The target is a DUF1659 domain-containing protein from Enterococcus.

Target sequence: MIQKLSTKLQVQLSVPGVEKLKKITFSNVVDNPEEAEIIKLGEIMTELDQDDTLLDGVIITSQSRVTKN

Starting nanobody (VHH), numbered sequentially along the chain: EVQLVESGGGVVQPGGSLRLSCAASGFTFSNYWMYWYRQAAGIERELIAAIFNDGIARYVDSVKGRFTISRDNSENTMYLQMNSLRAEDTGLYYCARGFYYGSSGRRRLSYPDSWGQGTLVTVSS

Here is the predicted structure of the unmutated complex.
Amino acid sequence: MIQKLSTKLQVQLSVPGVEKLKKITFSNVVDNPEEAEIIKLGEIMTELDQDDTLLDGVIITSQSRVTKN
Amino acid sequence: EVQLVESGGGVVQPGGSLRLSCAASGFTFSNYWMYWYRQAAGIERELIAAIFNDGIARYVDSVKGRFTISRDNSENTMYLQMNSLRAEDTGLYYCARGFYYGSSGRRRLSYPDSWGQGTLVTVSS
């Protein structure tokens, strides 16, 4: 039996003057979130950061567990 | 039914202050992120502030230090205290329901899916 665990999203932001991407993690997200919803989350986090911040992307991590019946 | 009702708008002089309110009903207010947006004539609505379900607030740069967002979960109400108002702050201010972060079930990604009617703020010179 395969048990779906939660999905995690990591929003990655390119912040002016900072070489490393800023990473913001959202855990326990519903399975198979729609691309438009993920992008909108990223856009909101971009707007709430400093001016000239850009959305680099979002990493989606999903985990499943296999067990015997 | 989800309802959001903004109030507190009006006409003020530059440098003045206003406090906006957003009364919420039809959902578990404390489980949602909430936003303020504003819309000047001929421009798309723009996000200006967000308050998370735990009370932590974030702001766009143009309002930092002048605006304070807050919430009272016992009254299902969100507020925006606006100080040091400028002519460019003129517009229609909307509250919006955002990301679900409840104590049970999985978190749902939502972008603003419910809006109020807006409350007009006019900063006249």
């Amino acid at each position: 039996m395969i048990q779906k665990l939660s999905t995690k999203l990591q929003v990655q932001l390119s912040v002016p003057g900072v070489e490393k991407l800023k990473k913001i993690t959202f855990s326990n997200v519903v399975d198979n979130p729609e691309e438009a919803e993920i992008i909108k989350l990223g856009e909101i986090m971009t707007e709430l950061d400093q001016d000239d911040t850009l959305l680099d992307g979002v990493i989606i991590t999903s985990q499943s567990r296999v067990t015997k019946n | 039914e989800v309802q959001l009702v903004e109030s507190g708008g009006g006409v003020v002089q530059p440098g003045g202050s206003l406090r906006l309110s957003c009364a919420a009903s039809g959902f578990t207010f404390s489980n949602y992120w909430m936003y303020w947006y504003r819309q000047a004539a001929g421009i798309e609505r723009e996000l200006i502030a967000a308050i998370f379900n735990d009370g932590i607030a974030r702001y766009v740069d143009s309002v930092k230090g002048r605006f304070t967002i807050s919430r009272d979960n016992s009254e299902n109400t969100m507020y925006l205290q606006m100080n040091s108002l400028r002519a460019e702050d003129t517009g229609l201010y909307y509250c919006a329901r955002g990301f679900y972060y409840g104590s049970s079930g999985r978190r749902r990604l939502s972008y603003p899916d419910s809006w109020g009617q807006g409350t007009l703020v006019t900063v006249s010179s």

All structures and binding changes described here are computed predictions, not experimental observations.

The first mutant carries A50G in the binder's CDR2, where Ala50 rests against target Leu48. Predicted binding is essentially unchanged, and the starting design remains the template. Glycine only grazes Leu48, while binder Arg58 gains contact with target Met45 and binder Tyr111 loses target Glu37. The alanine methyl group appears dispensable.

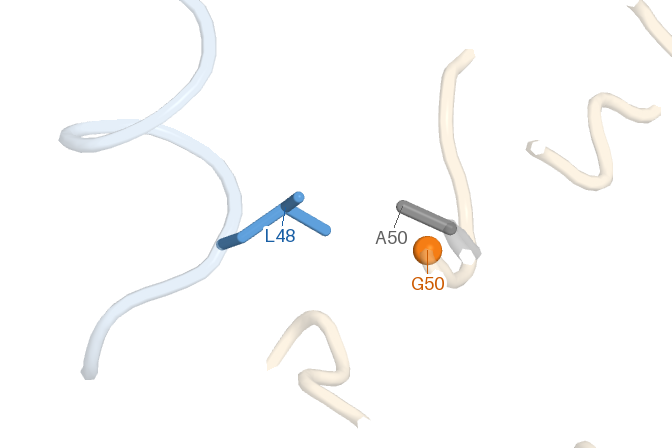
A50G beside target Leu48, with the old side chain in gray, the new one in orange and target residues in blue. Each close-up shows one of several predicted models, with close polar atoms joined by dashes; only those that persist from model to model count as bonds in the text.

Y111F removes the hydroxyl from CDR3 Tyr111, which lies against Glu37 and Lys40 on a target helix. The predicted effect is neutral, so tyrosine stays. Phenylalanine keeps both contacts and adds target Ala36, suggesting that the ring is sufficient for this packing.

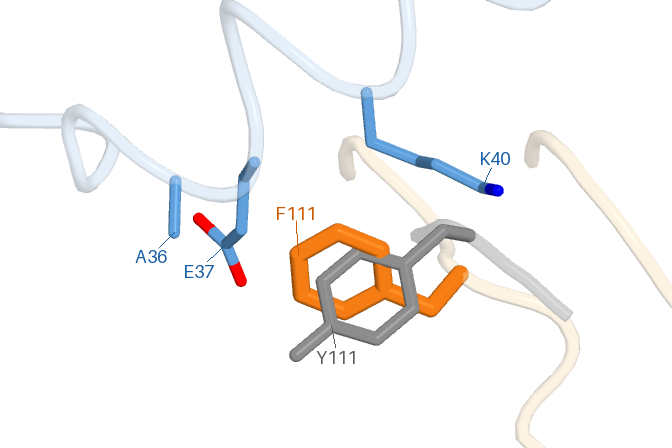
Y111F with target Ala36, Glu37 and Lys40.

L109R replaces a CDR3 leucine that sits among target Leu9, Val29, Pro33, Glu37 and Ile38. The mutation is predicted to weaken binding greatly and is dropped. The mutant cannot be placed reliably on the target, so its contacts are unknown. A long, charged side chain probably fits poorly in this mostly nonpolar pocket, even with a glutamate nearby.

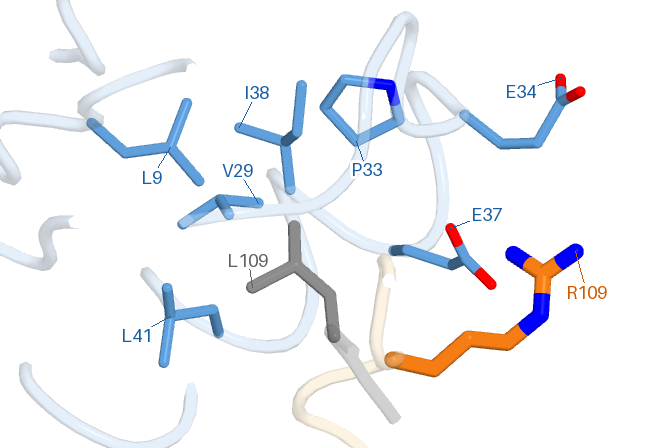
L109R, laid onto the template's pose, among target Leu9, Val29, Pro33, Glu34, Glu37, Ile38 and Leu41.

A50P returns to the binder alanine that touches target Leu48. Its predicted effect is negative, and the template stands. No dependable bound arrangement emerges. Since glycine is tolerated here, the likely problem is proline itself, which restricts the backbone and removes an amide hydrogen.

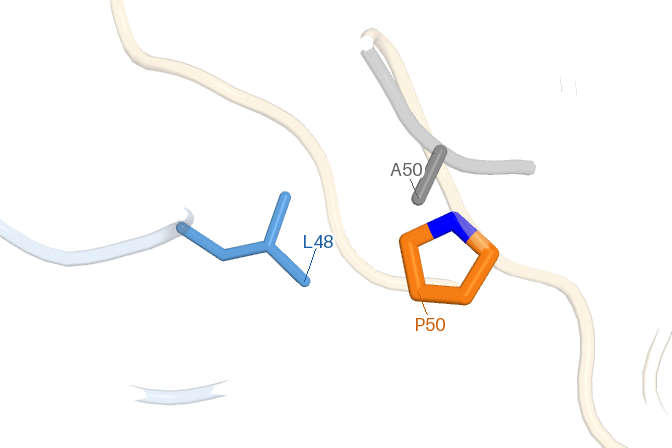
A50P next to target Leu48.

Y59L changes CDR2 Tyr59, which only brushes target Leu48. Binding is predicted to stay about the same, and the mutation is not kept. Leucine makes equally marginal contact, as might be expected at the edge of an interface. A backbone hydrogen bond from binder Gly105 to target Asn28 disappears at no evident cost.

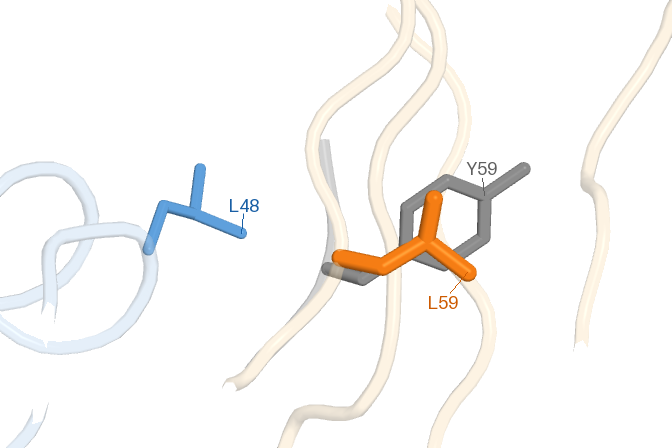
Y59L near target Leu48.

Y35W enlarges the ring of CDR1 Tyr35, which leans on target Ile44. This makes no appreciable difference to predicted binding, leaving the template as it is. Tryptophan still meets Ile44, but binder Trp33 loses target Met45, binder Leu47 loses target Glu47, and binder Arg106 loses its hydrogen bond to the target Lys4 backbone. The extra bulk finds no new partner.

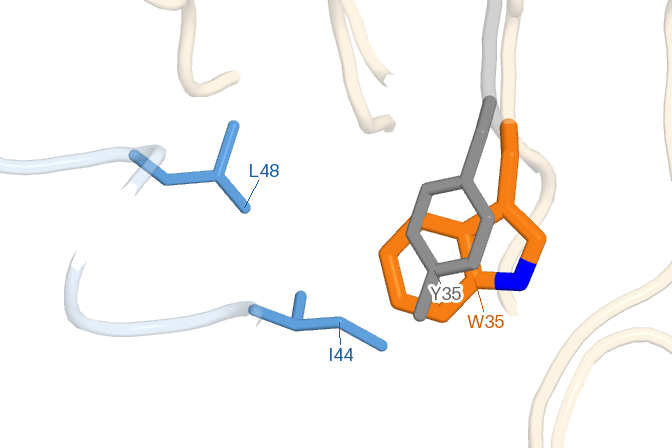
Y35W with target Ile44 and Leu48.

R107L alters CDR3 Arg107, which hydrogen-bonds to the backbone of target Ser27, lies against target Asn28, and pairs its own backbone with those of target Asn28 and Val30. The mutation is predicted to strengthen binding greatly, and this mutant becomes the template. Leucine gives up the Ser27 bond, preserves the backbone pairing and settles against target Phe26. Elsewhere, binder Arg58 and Phe99 gain target Met45 and Lys40, respectively, while binder Trp33, Arg106 and Leu109 lose target Met45, Lys4 and Leu9. A compact nonpolar side chain probably suits the Phe26 ring better than a charged one.

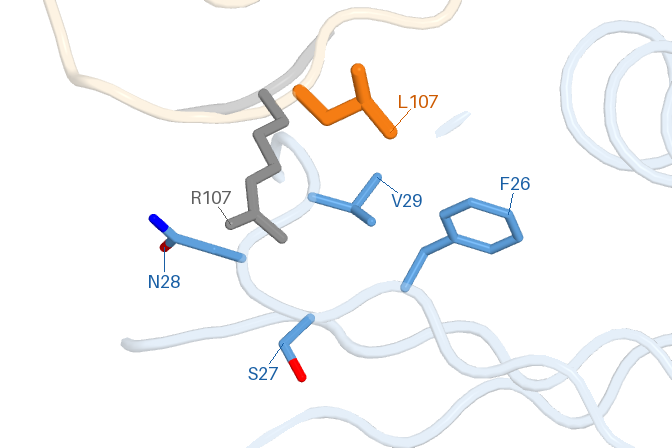
R107L alongside target Phe26, Ser27, Asn28 and Val29.

L109Y puts an aromatic ring in place of binder Leu109, now in contact with target Val29, Glu37 and Ile38. The predicted effect is negative, so leucine is retained. Tyrosine touches target Glu37 and Lys40 but neither Val29 nor Ile38. The ring seems unable to occupy the hydrophobic space that leucine fills.

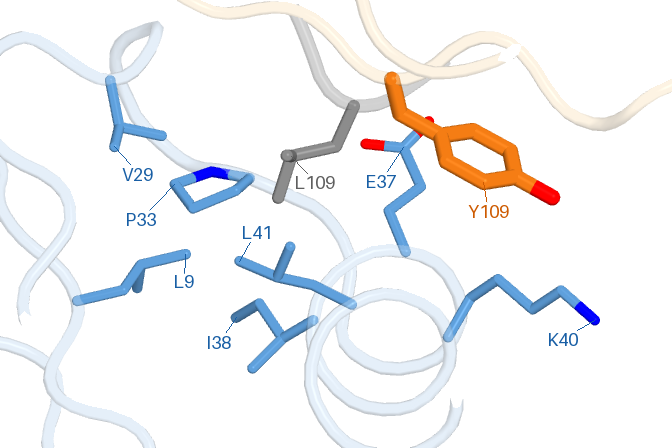
L109Y among target Leu9, Val29, Pro33, Glu37, Ile38, Lys40 and Leu41.

R108H changes CDR3 Arg108, which rests on target Val30. Here the predicted effect is positive, and the mutation joins R107L in the template. Histidine keeps the Val30 contact, and neighboring binder Leu107 now also reaches target Val29. A shorter, largely uncharged residue may let this stretch of CDR3 seat more closely.

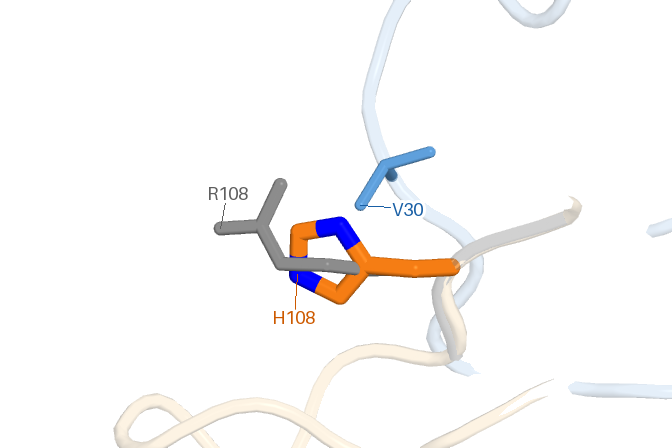
R108H against target Val30.

R106Y replaces CDR3 Arg106, which lies along target Asn28 and Val30 and forms a salt bridge with target Asp31. It is predicted to weaken binding and is set aside. Tyrosine preserves the packing but cannot supply the charge pair, the likeliest cause of the decline. Binder Leu109 gains target Leu41, while binder Gly105 loses its bond to Asn28 and binder Tyr111 loses target Lys40.

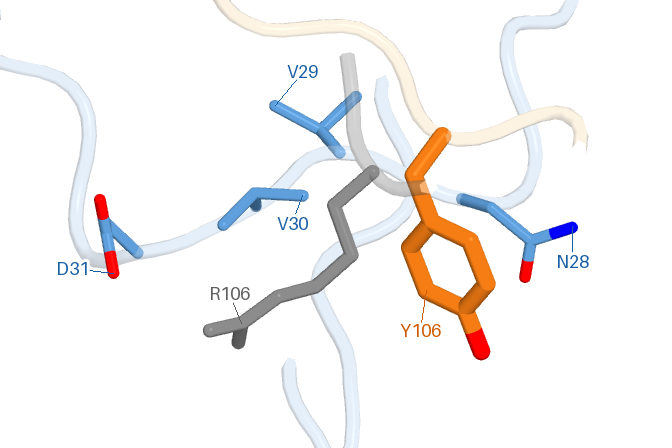
R106Y with target Asn28, Val29, Val30 and Asp31.

L107R restores arginine in the His108 template, where binder Leu107 touches target Phe26 and Val29. The predicted effect is strongly negative, and leucine stays. Arginine holds the backbone bonds to target Asn28 and Val30 but loses both nonpolar contacts. Binder Phe99 and Arg106 also part from target Lys40 and Asn28, respectively. Backbone pairing alone apparently cannot replace what the leucine side chain contributes.

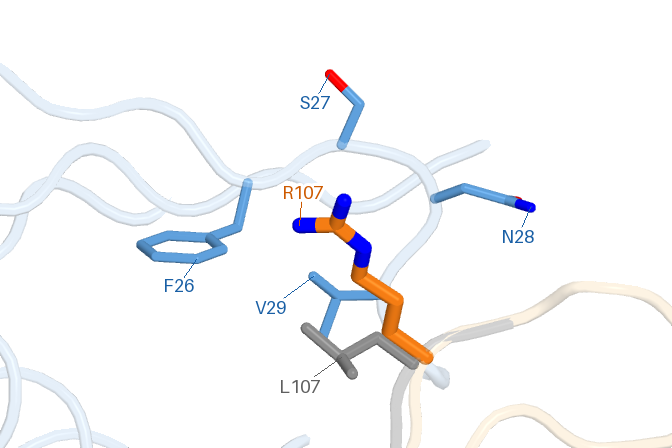
L107R beside target Phe26, Ser27, Asn28 and Val29.

W33I/G105R changes two binder loops: CDR1 Trp33 lies against target Phe26 and Leu41, and CDR3 Gly105 bonds through its backbone to target Asn28. Together the mutations are predicted to weaken binding, and neither is kept. Ile33 has no stable target contact, whereas Arg105 retains the backbone bond and binder Ser104 adds another to Asn28. Loss of the broad tryptophan surface is a plausible cause, but neither mutation is tested alone.

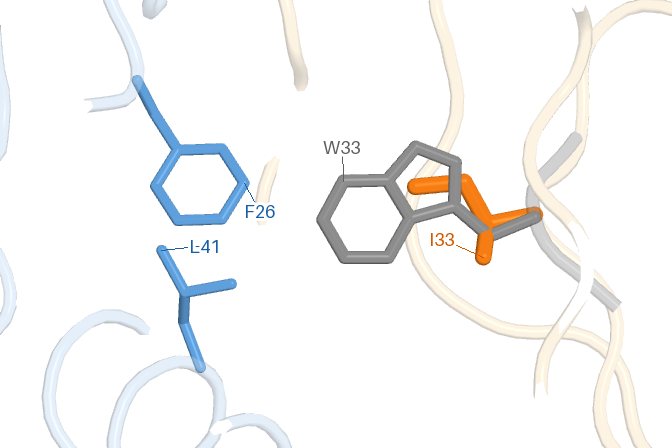
W33I with target Phe26 and Leu41.

Y35Q/G102D alters binder Tyr35, by now only skimming target Ile44, and CDR3 Gly102, which has no persistent target contact. The pair is predicted to strengthen binding, and both enter the template. Gln35 remains just as marginal and Asp102 finds no steady partner, while binder Gly105 and Arg106 lose their contacts with target Asn28. The contacts do not explain the gain, and it cannot be assigned to either mutation.

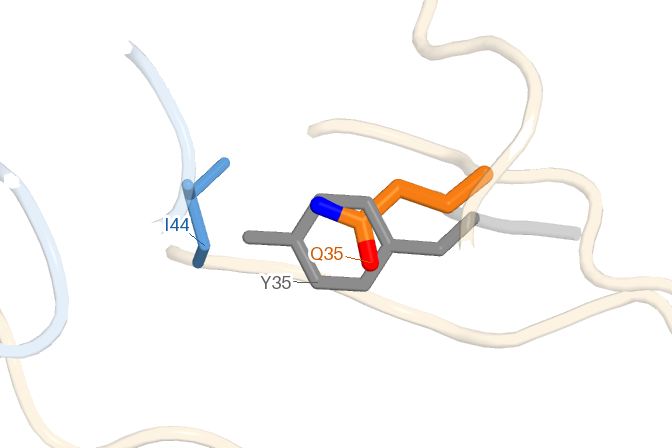
Y35Q near target Ile44.

I56G strips the side chain from CDR2 Ile56, which makes no lasting contact with the target. Predicted binding holds level, and the template is unchanged. Glycine does not engage the target either, consistent with a position outside the binding surface.

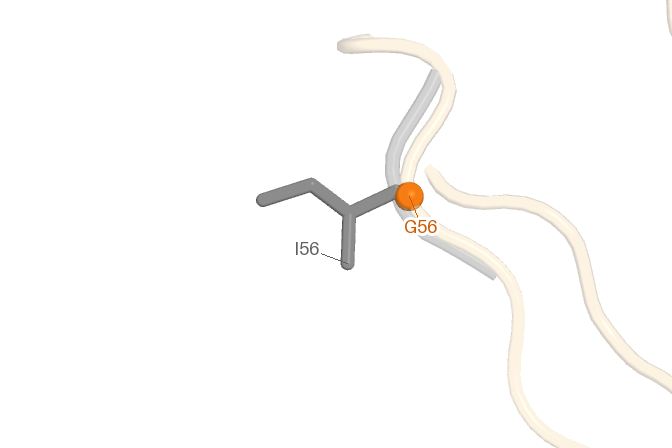
I56G, with no target residue close enough to be drawn.

Y59F removes the hydroxyl of binder Tyr59, which lightly touches target Leu48 and Asp49. The predicted effect is negligible, so tyrosine remains. Phenylalanine makes the same glancing contacts. With leucine also tolerated, this position seems to contribute little.

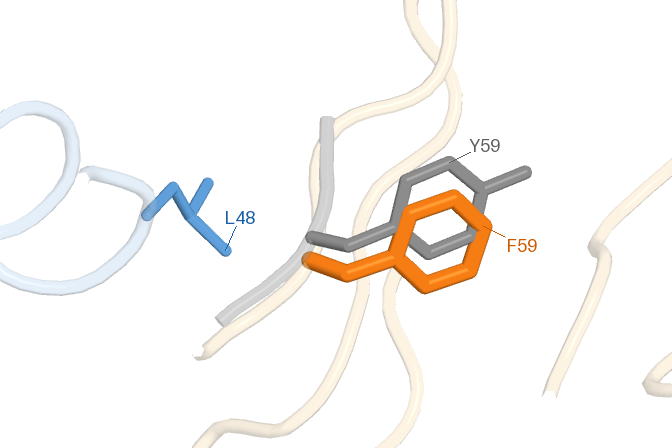
Y59F near target Leu48.

L107R is now made in the template carrying Gln35 and Asp102, where binder Leu107 still meets target Phe26 and Val29. The mutation is predicted to weaken binding and is not carried forward. This time arginine keeps both contacts as well as the backbone pairing, and binder Leu109 gains target Pro33. Lost contacts therefore cannot account for the result, and the cost may lie in holding a charge against a nonpolar surface.

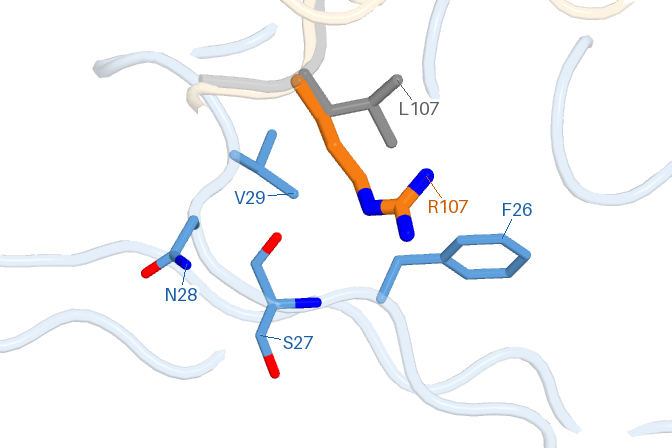
L107R with target Phe26, Ser27, Asn28 and Val29.

L109N substitutes a polar residue of similar size for binder Leu109, which contacts target Val29, Glu37 and Ile38. A large negative effect is predicted, and leucine is kept. Asparagine touches only Glu37, and a new hydrogen bond from binder Tyr111 to that residue's backbone does not compensate. Taken with the arginine and tyrosine mutants, this suggests that the pocket needs both nonpolar character and a suitable shape.

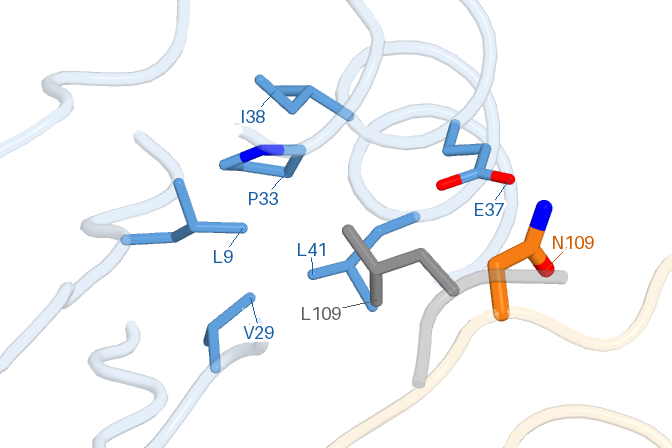
L109N among target Leu9, Val29, Pro33, Glu37, Ile38 and Leu41.

The best design overall is Y35Q/G102D/R107L/R108H. Together these mutations are predicted to strengthen binding greatly over the starting nanobody, and the interface is modelled with confidence.

Final sequence: EVQLVESGGGVVQPGGSLRLSCAASGFTFSNYWMQWYRQAAGIERELIAAIFNDGIARYVDSVKGRFTISRDNSENTMYLQMNSLRAEDTGLYYCARGFYYDSSGRLHLSYPDSWGQGTLVTVSS

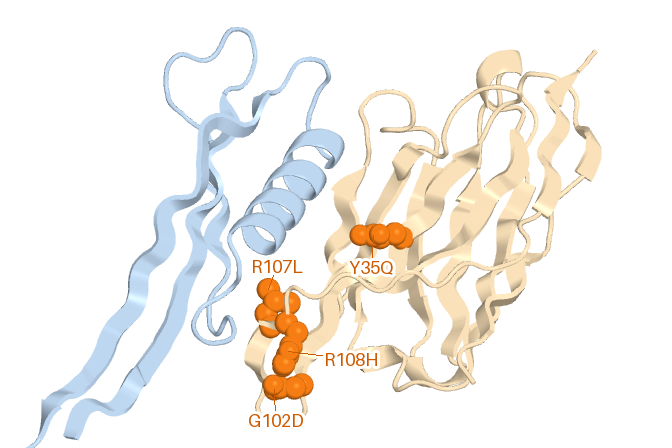
The whole final complex, with the target in pale blue, the binder in pale orange and the side chains that differ from the start as orange spheres.

The predictions favor a binder whose CDR3 pairs its backbone with the target loop at Asn28 and Val30 and sets aliphatic side chains on the nonpolar surfaces nearby. Leucine is preferred at binder position 107, against target Phe26 and Val29, and at 109, among target Val29, Glu37 and Ile38. Charge needs a partner: arginine is favored at binder position 106, where it meets target Asp31, while histidine does better than arginine at 108, over target Val30.

The target's helical surface is covered largely by aromatic and aliphatic residues. Binder Trp33 spans target Phe26 and Leu41, binder Phe99 and Tyr111 lie on target Lys40 and Ile44, and binder Leu47, Phe52 and Arg58 between them cover target Met45 and Leu48. Binder Asp61 adds a hydrogen bond to the target Asp51 backbone. Most of these positions are untested, although phenylalanine serves as well as tyrosine at 111. Binder Gln35 and Asp102 are favored as a pair for reasons that remain unclear, and positions 56 and 59 tolerate the changes tried.

The predictions argue against arginine at binder position 107, charged, polar or bulky aromatic replacements at 109, loss of the salt bridge at 106, proline at 50, and the combination W33I/G105R.